The starting design is a 76-residue minibinder that lays two helices against the strands and loops of its target, a putative secreted protein (Por secretion system target) from Chryseobacterium.

Target sequence, possibly one domain of the protein: MKNSCAETFSKTITIGSLGTADMKVQPELTFYPNPVKDFCHIKSKEKIKDIMVYDMAQRKLSDWKSLHTYDIQLDFSTYSKGVYMISILYENDRRESIKIMVK

Starting binder: PDSEEAVDELLDRSNKRLIRRANRLRGAARRAALRRVNRLLEAVQRLDDRGELRVRLVRRQFRRAQRAIRRIRRAQ

Backbone model:
Amino acid sequence: MKNSCAETFSKTITIGSLGTADMKVQPELTFYPNPVKDFCHIKSKEKIKDIMVYDMAQRKLSDWKSLHTYDIQLDFSTYSKGVYMISILYENDRRESIKIMVK
Amino acid sequence: PDSEEAVDELLDRSNKRLIRRANRLRGAARRAALRRVNRLLEAVQRLDDRGELRVRLVRRQFRRAQRAIRRIRRAQ
């Protein structure tokens, strides 16, 4: 089930260090944990439009389109152990690729 | 001997730190730094596939990636 959990979690994370820290820091792109067993959290200062996940043979395994979010949680609990490519498309049409290790 | 948990935790911390460093760069330098982080992960996976993944080797790979990103920063 790879759906509404991610968006709920996103809202919680966006506010960051509200208390005594005095500073709100939102890194441009963060993802964790890596290696991942279940859920990978992806956060960005730029608004994310689409995410695609590929295996190392470049076969597309999953996509999430029209997200319009700064935070998302992706469920990798059913993926085989290995390395995967996450391709991120931002709303300003920039693209980034990161690799994660599923355990 | 290293536990799986210790290796995984070190990998997670190392990856977070490298991503944070890459995020301090802009444009082409940032893209190049992220490509170096991706290559680090590939190197780590190859060690794991051979049963050779250890805390010491993860630290070595992390330091190599750190140095590469510093060079990218100085060249921008």

On the binder's first helix, L11, D12, N15, K16, I19 and N23 follow the target stretch from E28 to P35, while D8 pairs with target K103. On the second helix, N38, L41, E42, V44 and Q45 cover the target strand from S97 to M101, flanked by salt bridges from binder R30 and D48. All structures and changes in binding described here are computed, not measured. Each mutant carries substitutions in the working design, meaning the best binder so far.

What happens with N23K/L34N? Binder N23 rests against target E28 and L29 and hydrogen-bonds to the L29 backbone, while binder L34 only grazes target E96.

Prediction: The mutant is a poorer predicted binder, with no reliable placement on the target, and is set aside. Lysine may be too long to reproduce asparagine's hydrogen bond, though asparagine at position 34 could also weaken the second helix.

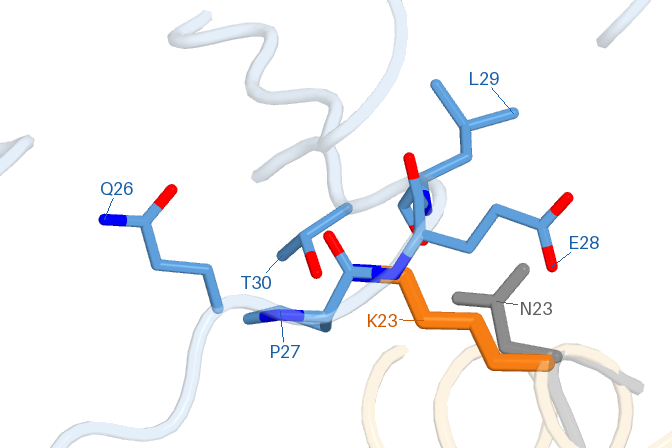
N23K overlaid on the earlier pose near target E28 and L29, with the old side chain gray, the new one orange and target residues blue. Here and below, any dashes link polar atoms that lie close in one sampled model; the text counts only contacts that most of the models share.

How does L25R fare? Binder L25 lies in the loop between the first two helices and has no lasting contact with the target.

Prediction: Predicted affinity falls, and the binding geometry becomes uncertain. Contacts do not explain this; another positive charge in an arginine-rich region might disturb the binder's own fold.

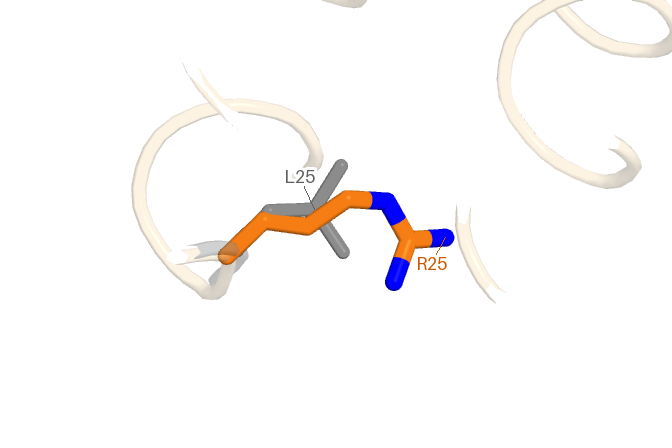
L25R overlaid on the earlier pose, with no target residue near enough to draw.

What does D12T/L25M/L41Q do? Besides the loop leucine, it replaces binder D12, which touches target P33 and hydrogen-bonds to the N34 backbone, and binder L41, which leans on target K99.

Prediction: This is a predicted loss, and no dependable complex emerges. A polar glutamine may suit the hydrocarbon part of target K99 less well than leucine does, but any of the substitutions could contribute.

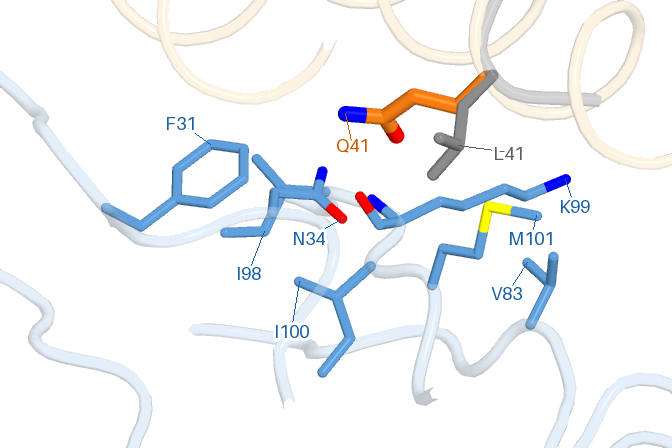
L41Q superimposed on the earlier pose, near target N34, K99, I100 and M101.

What follows from D8M/N23R/Q45R? Binder D8 forms a salt bridge with target K103, N23 bonds to the backbone of target L29, and Q45 lies against target V83 and M101.

Prediction: The combination is predicted to be damaging, and where it would sit is unclear. Removing an acid and adding two arginines makes the binder more positive, which may be unwelcome near the target's lysines.

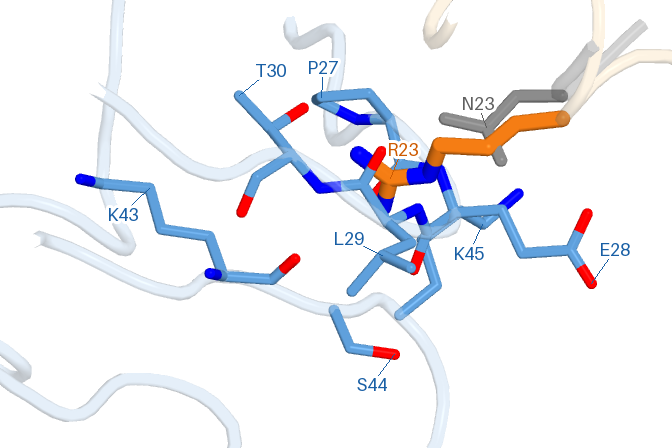
N23R placed on the earlier pose, with target P27 to T30 and K43 to K45.

Does K16L alone change anything? Binder K16, on the first helix, lies against the aromatic target residue Y32.

Prediction: The substitution is predicted to be tolerated, with no clear change, so the working design keeps lysine. The leucine only brushes target T30 and F31, suggesting that the contact with Y32 contributes little or is easily offset.

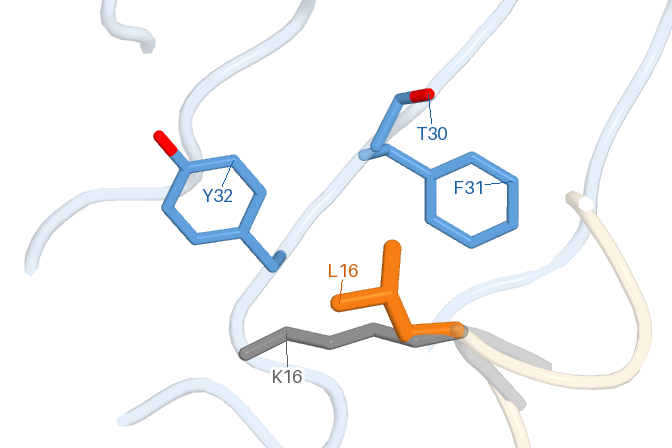
K16L beside target T30, F31 and Y32.

What about N15Q/N23Y/E42R? Binder N15 touches target F31 and N34, N23 meets target E28 and L29, and E42 makes a salt bridge with target K99.

Prediction: Predicted affinity drops, leaving no trustworthy view of the new contacts. Arginine would put a positive charge beside target K99, and tyrosine lacks the small amide that bonded to target L29. Both are plausible causes, and the longer side chain at position 15 may add to them.

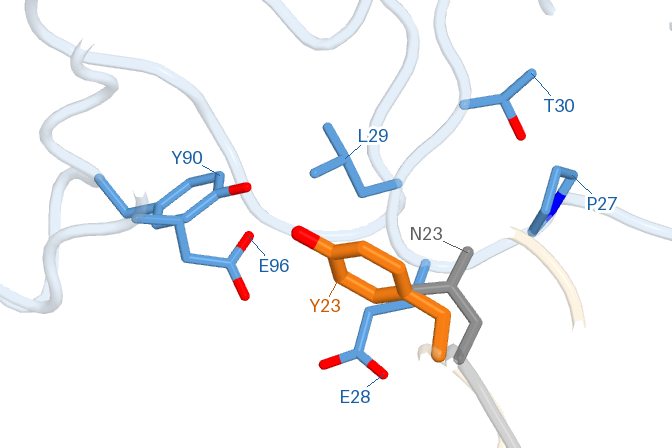
N23Y overlaid on the earlier pose, near target E28, L29, Y90 and E96.

How does the interface respond to I19V? Binder I19 sits against target F31, and valine is the same kind of branched side chain with one carbon fewer.

Prediction: Predicted affinity is about level, and isoleucine stays. Valine still reaches target F31, so a smaller hydrophobic group appears sufficient here.

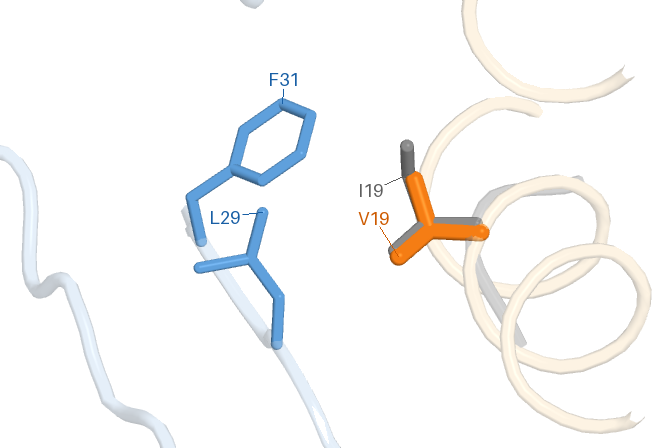
I19V near target L29 and F31, with the old binder overlaid on the new pose.

Where does D8S/N23E/E42D lead? Binder D8 and E42 pair with target K103 and K99 respectively, and binder N23 bonds to the backbone of target L29.

Prediction: The result is a poorer predicted binder without a well-defined position. Serine cannot form a salt bridge, and aspartate has less reach than glutamate. At position 23, glutamate would lose the amide's hydrogen-bond donor and approach acidic target E28. These possible costs cannot be separated.

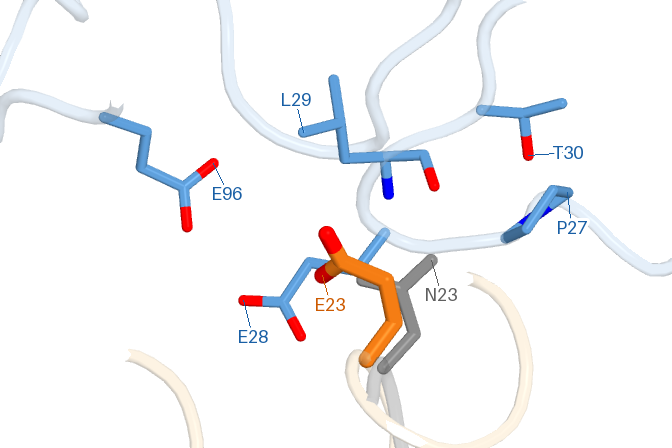
N23E set on the earlier pose, near target E28, L29 and E96.

What is the effect of I19R/N38Q/E42T? Binder I19 contacts target F31, and E42 pairs with target K99. Binder N38 nestles against target I98 and K99, hydrogen-bonding to the backbone of S97 and K99.

Prediction: A predicted loss follows, with the docking unresolved. Backbone hydrogen bonds demand precise spacing, which glutamine's extra carbon may spoil. The missing salt bridge and a charge beside target F31 are equally possible explanations.

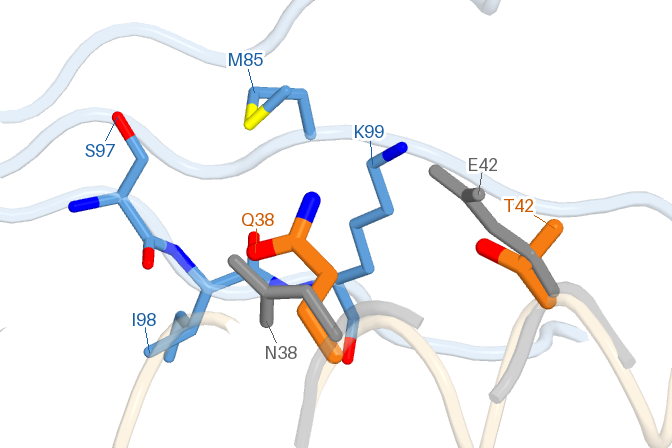
N38Q and E42T overlaid on the earlier pose, beside target M85, S97, I98 and K99.

How does L11I/L40F fare? Binder L11 rests on target P35, whereas L40, on the second helix, makes no consistent contact with the target.

Prediction: This is a predicted gain, and the mutant becomes the working design. Binder I11 keeps the contact with target P35, F40 still has no regular target partner, and binder L41 now also reaches target M101. A subtle repacking of the helices could be responsible, but neither substitution can be credited alone.

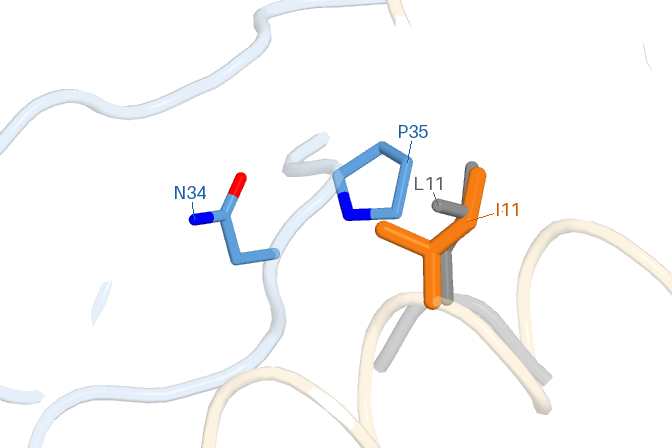
L11I beside target N34 and P35.

What happens when E4A/L34M/L41V is added? In the new working design, binder E4 skims target K103, L34 contacts target E96, and L41 fits among target N34, K99, I100 and M101.

Prediction: Predicted affinity falls sharply, and no convincing arrangement remains. Valine is shorter than leucine and less favorable in a helix, so it may leave this central site underfilled, although the other substitutions could share the blame.

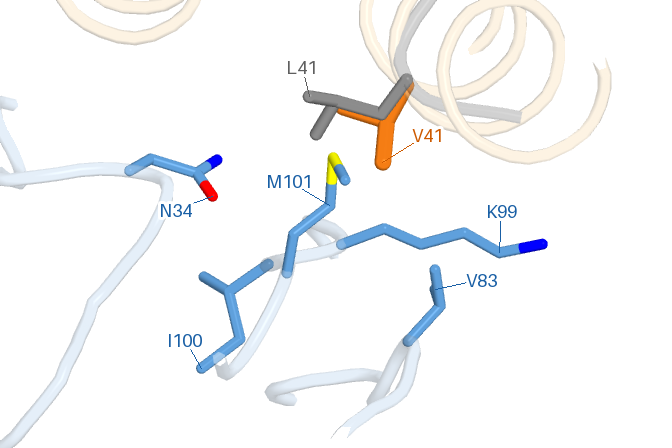
L41V superimposed on the earlier pose, among target N34, V83, K99, I100 and M101.

What does R30Y do by itself? Binder R30 forms salt bridges with target E28 and E96, but also lies near the positive charge of target R94.

Prediction: The mutant is a better predicted binder and is carried forward. Tyrosine lies against target P27 and E96, while binder I19 gains contact with target T30 and binder R26 with target Q26. The added packing and relief from repulsion by target R94 may outweigh the lost salt bridges.

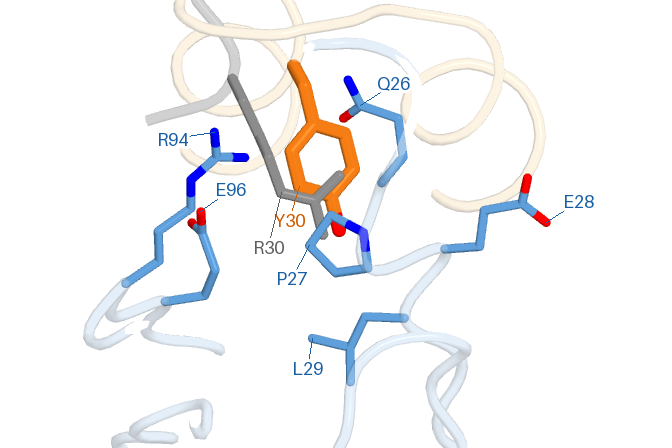
R30Y with target P27, E28, R94 and E96.

What comes of D8R/Y30R/L41Q? Binder D8 touches target P35 and pairs with K103, Y30 meets target P27 and E96, and L41 occupies its site between target N34 and the K99 to M101 strand.

Prediction: The predicted loss is large. The binder is modelled in a different pose, with R8 against target H68, R30 hydrogen-bonded to target H41, and Q41 against target L67 and I72. Charge reversal beside target K103 and a polar group at binder position 41 may have made the original site unattractive.

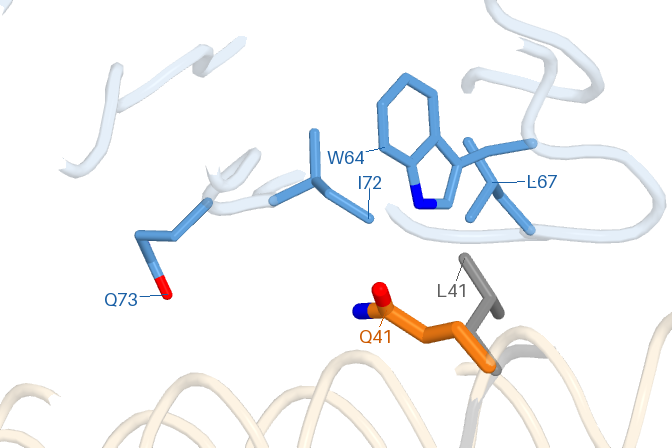
L41Q near target W64, L67, I72 and Q73, with the old binder overlaid on the new pose.

How does D12T behave on its own? Binder D12 touches target P33 and hydrogen-bonds to the backbone of target N34, partly through its own backbone.

Prediction: It is predicted to be damaging, so aspartate stays. Threonine preserves those interactions, though binder D8 loses its contact with target P35. The contacts explain little; threonine's branching close to the backbone may suit this helical position poorly.

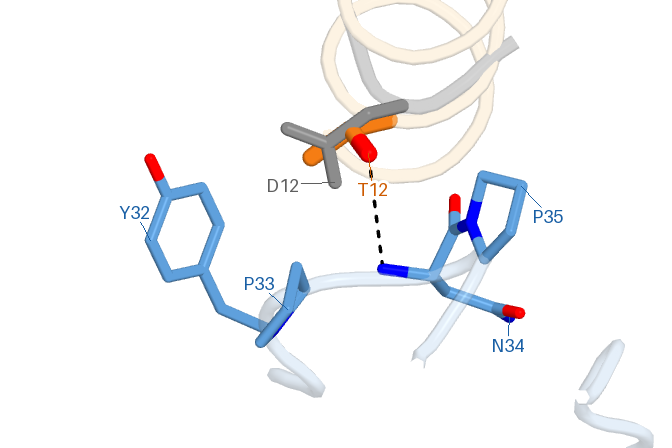
D12T alongside target Y32, P33, N34 and P35.

What about I19L/Y30R/V44I? Binder I19 contacts target T30 and F31, Y30 lies against target P27 and E96, and V44 touches target M101.

Prediction: Predicted affinity rises, and all three substitutions enter the working design. Binder L19 meets target F31, I44 meets target M101, and N23 gains packing against target L29. The restored R30 touches target P27 and pairs with E96, still close to R94. Since tyrosine was favored over arginine earlier, the hydrophobic substitutions may supply the gain or change how arginine fits, but their effects are not isolated.

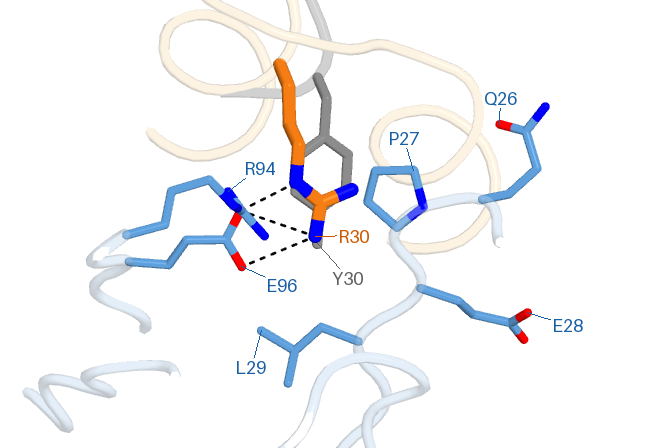
Y30R with target P27, E28, R94 and E96.

Where does I11D/N23Y/Q45P lead? Binder I11 rests on target P35, N23 holds the backbone of target L29, and Q45 touches target V83.

Prediction: This is a far poorer predicted binder, with no credible bound structure. Each substitution has a possible cost: aspartate puts charge at a hydrophobic contact, tyrosine removes the bonding amide, and proline tends to break a helix.

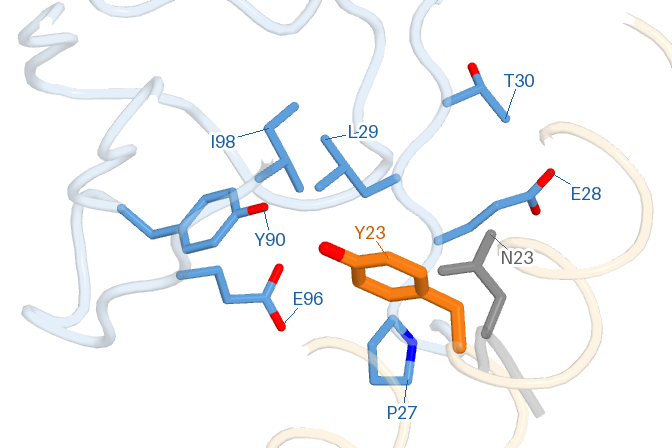
N23Y placed on the earlier pose, near target E28, L29, Y90, E96 and I98.

What does L41Q do alone? Binder L41 sits against target N34, K99 and M101 in the working design.

Prediction: Predicted affinity falls steeply, and the binder can no longer be placed with assurance, so leucine stays. Glutamine is similar in size but polar, and burying its amide without suitable partners is probably costly. This single substitution could also account for much of the predicted loss in both earlier mutants that contained it.

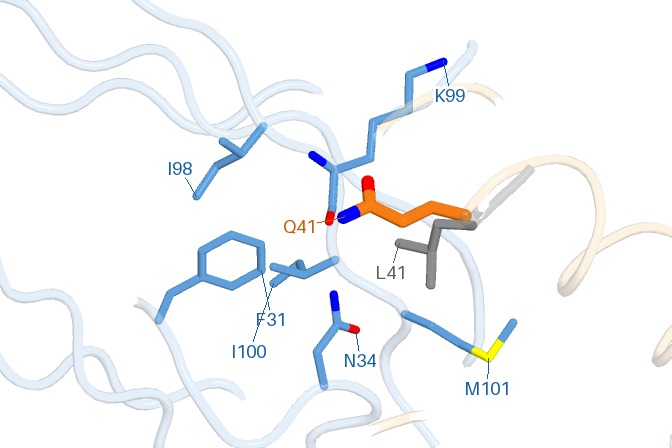
L41Q overlaid on the earlier pose, among target F31, N34, K99 and M101.

The best design overall is the one produced by I19L/Y30R/V44I, a far better predicted binder than the start, with a confidently modelled interface. Because position 30 returns to arginine, its net substitutions are L11I/I19L/L40F/V44I.

Final binder: PDSEEAVDELIDRSNKRLLRRANRLRGAARRAALRRVNRFLEAIQRLDDRGELRVRLVRRQFRRAQRAIRRIRRAQ

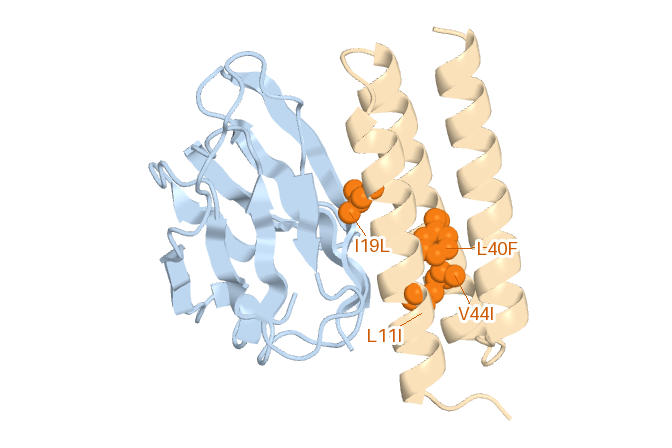
The final complex, with the target pale blue, the binder pale orange and the side chains of L11I/I19L/L40F/V44I as orange spheres.

For this target, the predictions favor two helices that combine hydrophobic packing with hydrogen bonds to the target's backbone. The clearest preference is for leucine at binder position 41, against target N34, K99 and M101. Around it, aliphatic side chains at binder positions 11, 19 and 44 cover target P35, F31 and M101 respectively. Binder F40 accompanies a predicted gain without a lasting target contact.

The favored polar pattern keeps binder D12, N23 and N38 for backbone hydrogen bonds, and acidic D8 and E42 opposite target K103 and K99. Of these, only D12 is tested alone, so the case for the others rests on contacts and combined substitutions. There is more freedom at binder position 16, which accepts leucine, and at position 30, where tyrosine or arginine can serve depending on the surrounding sequence.

The predictions argue most directly against glutamine at binder position 41, threonine at 12 and arginine at loop position 25. More tentatively, they discourage charges at the hydrophobic contacts, positive residues facing the target's lysines, longer replacements for binder N23 and N38, and proline within the binding helices.